Biochemist: The target is an acetyltransferase from Bacillota: MYQVYISEDFIVTTDPKKIDVNAVCELLSRSYWSEKRNREIVEKFIENSLCFSLYHKDRQIGFARVVTDYITFGYVRDVFIHEDYRGKGLGKWLINCVITHPDMINIERLMLATKDAQTFYQYHGFGQLQKPEAFMERLGTINKATIGELNIATS

The starting minibinder is: SVNYGSMNSVEYLKKLRRLLKRYAGEPKYMELLVDAMLNFLEGYDSENAREGKKLVEEFKKEKDPKKRRELAEKIIEKALKLAKEVKEERKKRQ

Backbone model:
């Protein structure tokens, strides 16, 4: 069952039918990591992720996604709040919606990468890897760093 | 369980009713509020819950904006009746 979270007049929903793909493309194009991503790529990863759409009235102004099997692993990516809505604590609330989702509360491992928002995610219970040497990566030939950008507008 | 923040379920649904009235001209917002009402209704299997869920199904099929708004108002009233019943039952068990 899709989740809906409400704070003041802001709404977060996990309903895939409520994803405004144009808005997601616009939000992602504003980040350093999203240049050159086209709509077809965005549609494909939306179909394969648990997505959180943040609305102010009829406008989608925020997004987050988790690549997950809902049980063993989740990888949080593409966390973004529209610039005009920063400084309202919406990034903090959006991540709280993610970690309190019924399928995320007991997930075996919820993981992310961040360039400079470590303190923000630590507030939500994320920590550095306990055994970083146990993780390996194989980089694709077309990707630069693909770390989901978190726009933390908490002040 | 549904996350209401610091509000109990009656307070939460009254907030949804105020938002529905205040933003009646925002059709996608109305759909999001109806989805929130459905989340609450799905937690129960009483007459008010079943009637509320049936109205949600009607809302999803309805295309006329005036009728959609009327259905949304009926849904919130069923959800509020349910929330008050649940609150009363919890008081009797304490």
């Amino acid at each position: 069952m899709y989740q809906v979270y409400i704070s003041e007049d802001f709404i977060v929903t996990t309903d895939p039918k409520k994803i405004d793909v144009n808005a997601v493309c616009e939000l992602l194009s504003r980040s350093y990591w999203s240049e050159k991503r086209n709509r077809e790529i965005v549609e494909k990863f939306i179909e394969n992720s648990l997505c959180f759409s943040l609305y102010h009235k009829d406008r989608q102004i925020g997004f987050a996604r988790v690549v997950t099997d809902y049980i063993t692993f989740g990888y949080v990516r593409d966390v973004f709040i529209h610039e005009d809505y920063r400084g309202k604590g919406l990034g903090k609330w959006l991540i709280n919606c993610v970690i309190t989702h019924p399928d995320m509360i007991n997930i075996e491992r919820l993981m992310l990468a961040t360039k400079d928002a470590q303190t923000f995610y630590q507030y939500h219970g994320f920590g550095q890897l306990q055994k970083p040497e146990a993780f390996m990566e194989r980089l694709g030939t077309i990707n630069k760093a693909t770390i989901g950008e978190l726009n933390i507008a908490t002040s | 369980s549904v996350n209401y923040g610091s509000m109990n379920s009656v307070e939460y649904l009254k907030k949804l009713r105020r938002l529905l009235k205040r933003y009646a001209g925002e059709p996608k917002y109305m759909e999001l509020l109806v989805d929130a009402m459905l989340n609450f209704l799905e937690g129960y299997d009483s007459e008010n819950a079943r009637e509320g869920k049936k109205l949600v199904e009607e809302f999803k099929k309805e295309k006329d904006p005036k009728k959609r708004r009327e259905l949304a108002e009926k849904i919130i009233e069923k959800a509020l009746k349910l929330a008050k019943e649940v609150k009363e039952e919890r008081k009797k068990r304490q």

Structural biologist: All the structures and binding outcomes here are computed predictions, with no measured affinities behind them.

Biochemist: Binder L16, in helix 1, rests against target I6. What does L16->F do?

Structural biologist: Predicted affinity decreases sharply, and no reliable binding pose emerges. The ring may be too bulky for that spot.

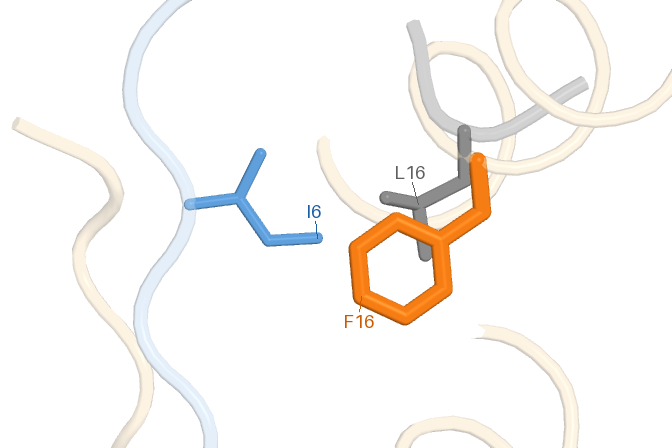
L16->F beside target I6, with the old side chain gray, the new one orange and target residues blue. Only one of the repeated predictions is pictured each time, with dashes for its possible hydrogen bonds; a bond that most other predictions lack is treated as absent in the text.

Biochemist: Binder Y29, in helix 2, touches target I11 and K57 and hydrogen-bonds to D58 and the backbone of D9. What about Y29->T?

Structural biologist: Predicted affinity decreases. Threonine adds hydrogen bonds at target K57 and D58, and binder R22 pairs with D9. But position 29 loses I11 and D9, and binder L19 leaves D9, which may outweigh the gains.

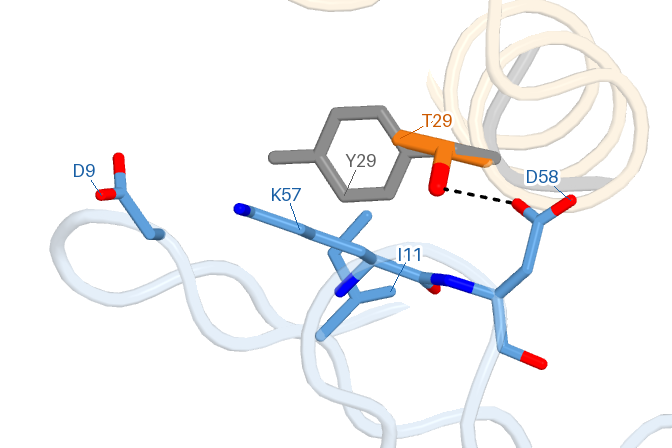
Y29->T with target D9, I11, K57 and D58.

Biochemist: Next come L19->H, D35->H and A36->F. Binder L19 touches target D9, D35 pairs with K18 near D15, and A36 meets V4.

Structural biologist: There is a large decrease in predicted affinity, with no dependable pose. Crowding at target V4 or a lost salt bridge could contribute, but the swaps can't be separated.

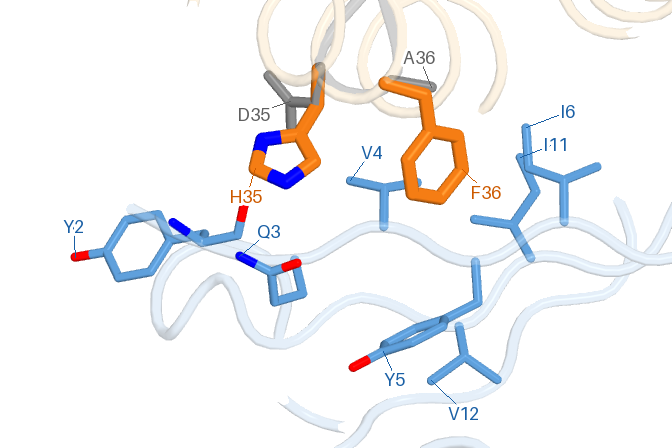
D35->H and A36->F laid onto the earlier design's pose, near target residues including V4, I6 and I11.

Biochemist: Suppose Y29->T comes with L16->I, at target I6, and R22->K, where the binder's arginine has no steady contact?

Structural biologist: Predicted affinity increases, making this the best design so far. Binder I16 keeps target I6, which Y12 now joins; K22 forms a salt bridge with D9; and T29 hydrogen-bonds to K57 and D58. Since Y29->T alone was unfavorable, one or both helix 1 swaps presumably make the difference.

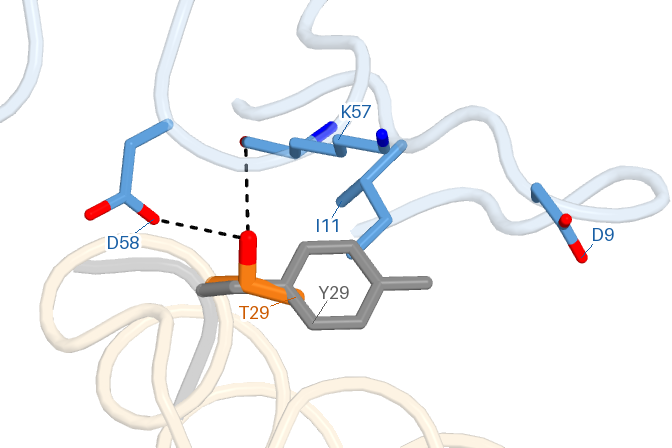
Y29->T with target D9, I11, K57 and D58.

Biochemist: With those swaps carried forward, binder Y12 lies against target I6. How does Y12->T fare?

Structural biologist: Predicted affinity decreases steeply. Threonine makes no lasting contact, probably being too short to reach, and binder K15 loses target E8.

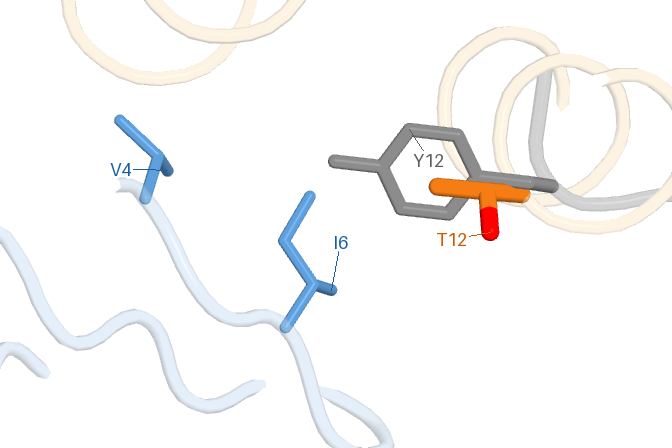
Y12->T with target V4 and I6.

Biochemist: What about S1->H, P27->R and L33->M? Binder S1 has no steady partner, P27 grazes target D58, and L33 sits on I11.

Structural biologist: The result is a decrease in predicted affinity. Binder H1 and R27 make backbone hydrogen bonds with target Q3 and D58, and M33 spans I6 and I11. However, binder T29 loses a hydrogen bond to D58, L19 leaves D9 and K15 leaves E8, which may cost more.

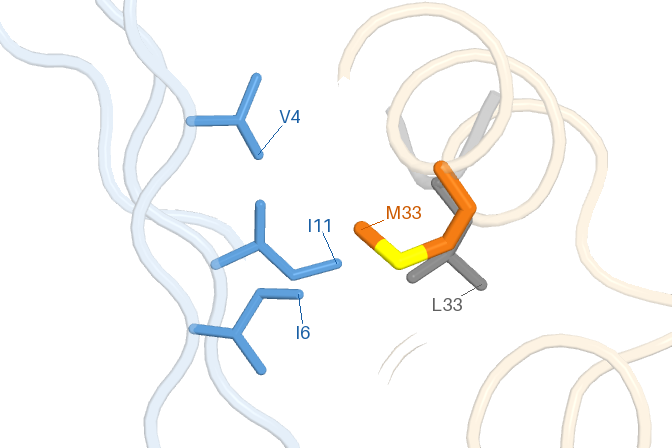
L33->M with target V4, I6 and I11.

Biochemist: Now Y23->L, L32->Y and E42->M. Binder Y23 hydrogen-bonds to target D9 and touches K57, L32 nestles among I11, T13, K18 and Y55, and E42 meets M1.

Structural biologist: Predicted affinity decreases greatly. Binder L23 loses its partners, Y32 gains a hydrogen bond to target Y55 but gives up T13, and M42 only brushes M1. The missing hydroxyl at 23 and extra bulk at 32 are both plausible causes.

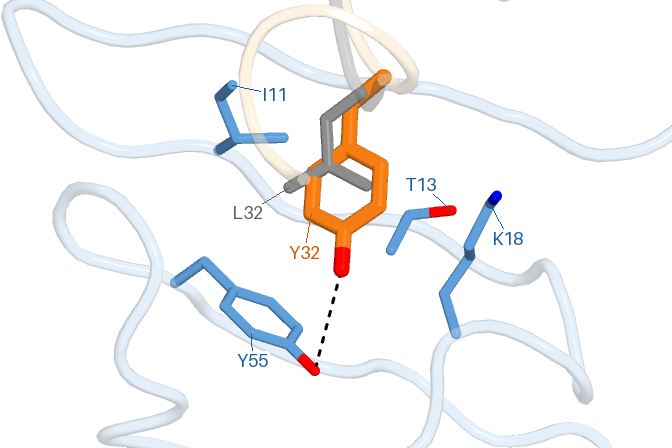
L32->Y with target I11, T13, K18 and Y55.

Biochemist: Binder K14 and L38 have no steady contact with the target. What happens with K14->E and L38->A?

Structural biologist: Predicted affinity increases, and both are kept in the best design so far. Neither new residue engages the target. Binder N3 gains contact with target Y5, but the contacts don't clearly explain the improvement.

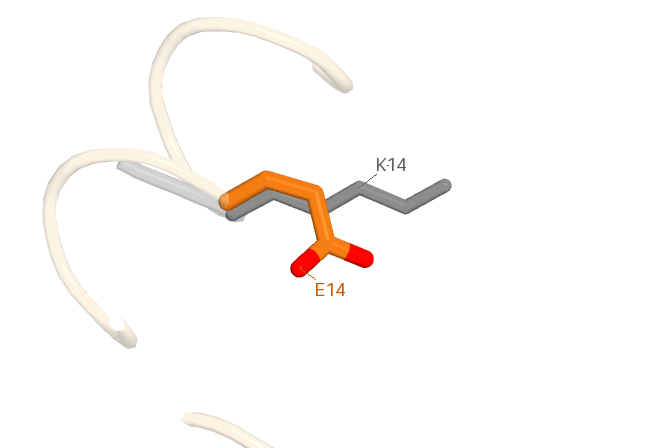
K14->E, with no target residue close enough to be drawn.

Biochemist: And Y23->F with L33->W? Binder Y23 contacts target D9 and K57, while L33 covers I11.

Structural biologist: A large decrease in predicted affinity follows, and the pose is uncertain. Phenylalanine lacks the hydroxyl for target D9, and tryptophan may crowd I11; either could be responsible.

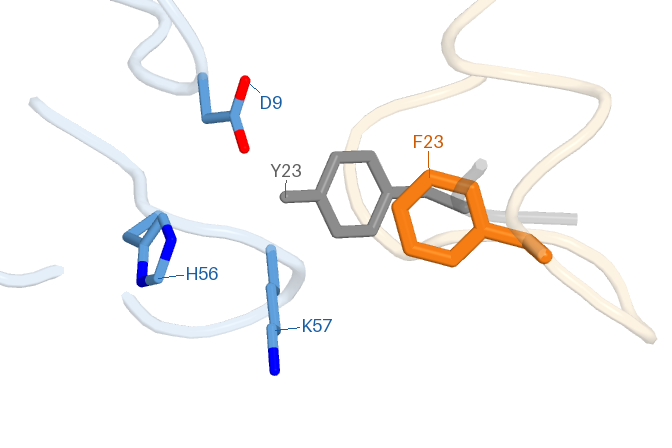
Y23->F laid onto the earlier design's pose, with target D9, H56 and K57.

Biochemist: Take L19->S, L32->G and L33->I. These binder leucines meet target D9, the patch around I11 and Y55, and I11 itself, respectively.

Structural biologist: Predicted affinity decreases drastically, leaving no trustworthy pose. Together the swaps probably remove too much nonpolar surface, and glycine may loosen the helix.

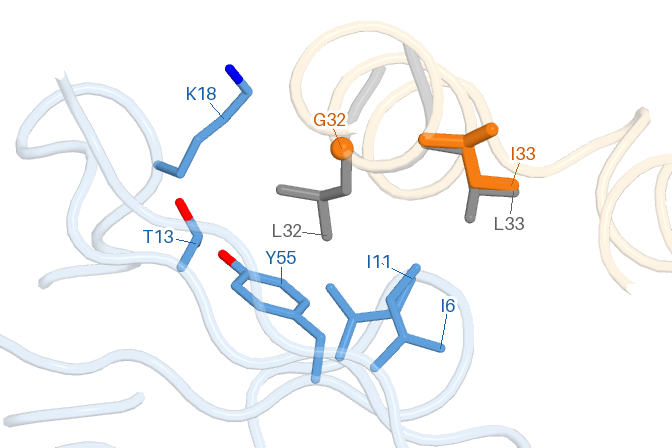
L32->G and L33->I laid onto the earlier design's pose, with target I6, I11, T13, K18 and Y55.

Biochemist: What of Y12->M, K28->R and D35->N? Binder Y12 touches target I6, K28 lies along K18, Y55 and D58, and D35 pairs with K18.

Structural biologist: Again predicted affinity decreases heavily, and the binder's placement is unreliable. Losing the ring at 12 or the charge at 35 could matter, though neither is isolated.

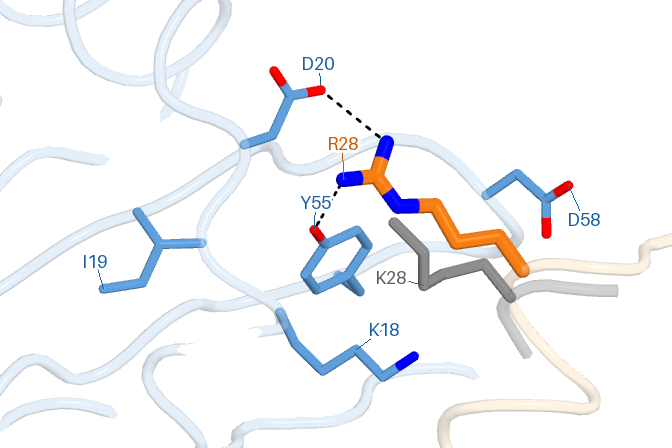
K28->R with target K18, I19, D20, Y55 and D58.

Biochemist: Binder K28 also hydrogen-bonds to target D58 through its backbone. How about K28->I alone?

Structural biologist: Predicted affinity increases, so I28 joins the best design so far. It keeps target Y55 and D58, backbone bond included, but leaves K18, which now forms a salt bridge with binder E31. Removing a lysine beside target K18 may favor that pairing.

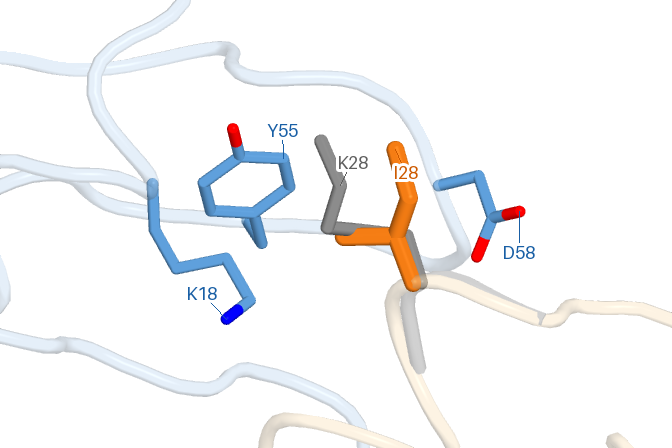
K28->I with target K18, Y55 and D58.

Biochemist: Then L19->N, Y23->I and I28->A? Binder L19 and Y23 meet target D9, Y23 also K57, and I28 rests on Y55 and D58.

Structural biologist: The variant shows a steep decrease in predicted affinity and no convincing pose. It probably sheds too much packing, along with the tyrosine's hydrogen bond.

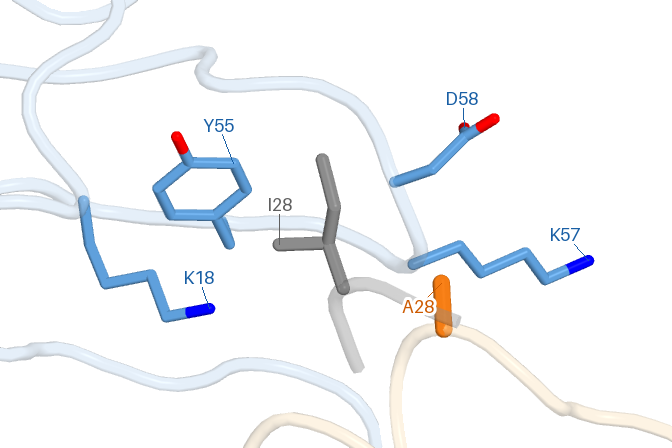
I28->A with target K18, Y55, K57 and D58.

Biochemist: Consider E26->M with I28->R. Binder E26, in the loop, touches target K57 and the like-charged D58, and I28 lies on Y55 and D58.

Structural biologist: Predicted affinity is essentially unchanged, so the best design so far stands. Binder M26 keeps the packing without the charge, and R28 hydrogen-bonds to target Y55 and the backbone of K18. Binder E31 loses its salt bridge, so gains and losses may cancel.

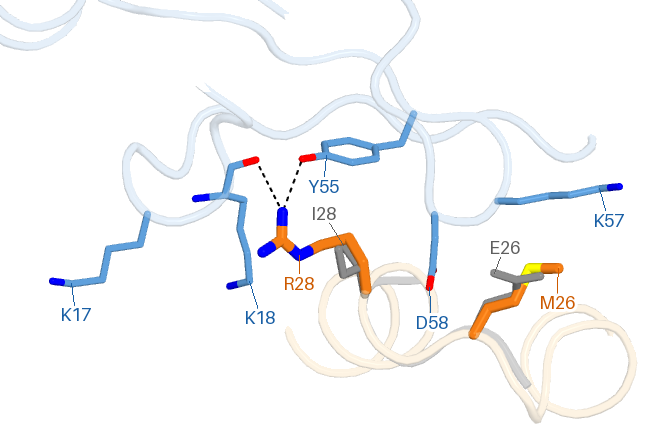
I28->R and E26->M with target K17, K18, Y55, K57 and D58.

Biochemist: Binder L32 sits among target I11, T13, K18 and Y55. What does L32->F do by itself?

Structural biologist: It decreases predicted affinity by a wide margin. The ring keeps those neighbors, but binder N3 loses its hydrogen bond to target T100, L19 leaves D9 and E26 leaves K57. The extra bulk may shift the whole binder.

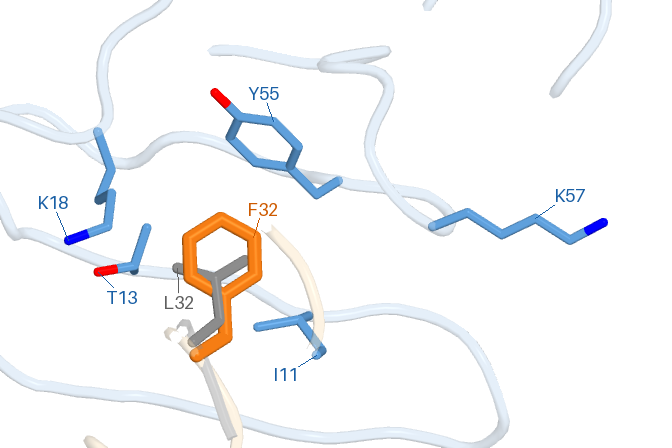
L32->F with target I11, T13, K18, Y55 and K57.

Biochemist: How do Y12->N, P27->E and T29->V fare? Binder Y12 touches target I6, P27 skims D58, and T29 hydrogen-bonds to K57 and D58.

Structural biologist: Predicted affinity decreases substantially. Binder N12 has no steady partner, and V29 touches target K57 but keeps only the backbone bond to D58. Binder E27 adds a backbone bond there, apparently too little to offset the lost ring and hydroxyl.

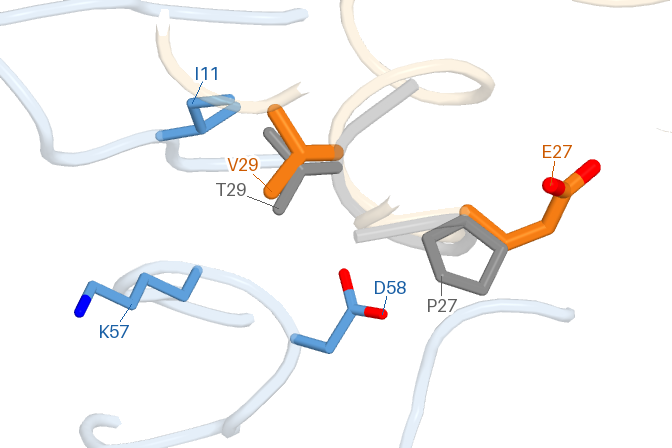
T29->V and P27->E with target I11, K57 and D58.

Biochemist: And P27->N with E31->W? Binder P27 is at the edge of target D58, and E31 pairs with K18.

Structural biologist: Here predicted affinity decreases. Binder N27 gains a backbone bond to target D58, and W31 lies against K18 without a salt bridge. Losing that charge pair or proline's rigidity could explain it.

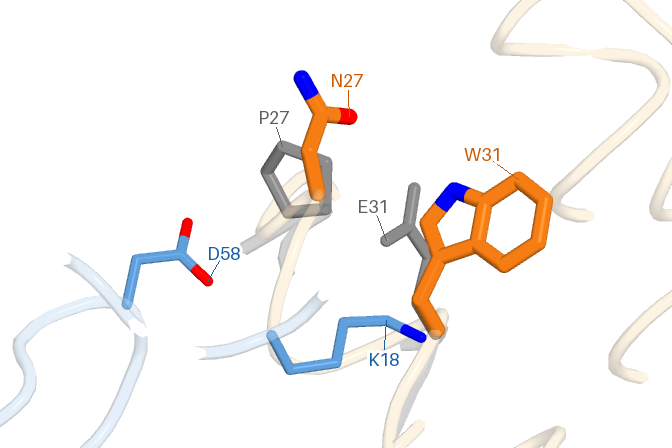
E31->W and P27->N with target K18 and D58.

Biochemist: Which design is best overall?

Structural biologist: The one carrying K14->E, L16->I, R22->K, K28->I, Y29->T and L38->A. Its modelled interface is confident, and its predicted affinity is far above the start's: SVNYGSMNSVEYLEKIRRLLKKYAGEPITMELLVDAMANFLEGYDSENAREGKKLVEEFKKEKDPKKRRELAEKIIEKALKLAKEVKEERKKRQ

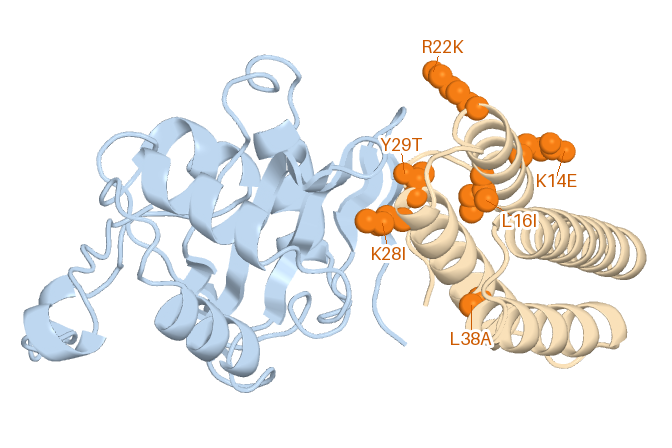
The final complex, with the target pale blue, the binder pale orange and side chains that differ from the start as orange spheres.

Biochemist: So what does this target want from a binder?

Structural biologist: The predictions favor medium-sized aliphatic side chains over the target's strands: binder I16 on I6, L32 among I11, T13, K18 and Y55, L33 on I11, and I28 on Y55. Binder Y12 supplies a long reach to target I6, while small A36 meets V4.

Around that core, they favor matched polar partners: binder K22 and Y23 for target D9, with L19 alongside, and acidic E31 and D35 for target K18. Binder T29 hydrogen-bonds to target K57 and D58, though it was favored only together with I16 and K22.

The clearest things to avoid are phenylalanine at binder 16 or 32 and a short side chain at 12. Replacing binder L19, Y23, P27, L33 or D35 also lowered predicted affinity, but always alongside other swaps, so those preferences are less certain.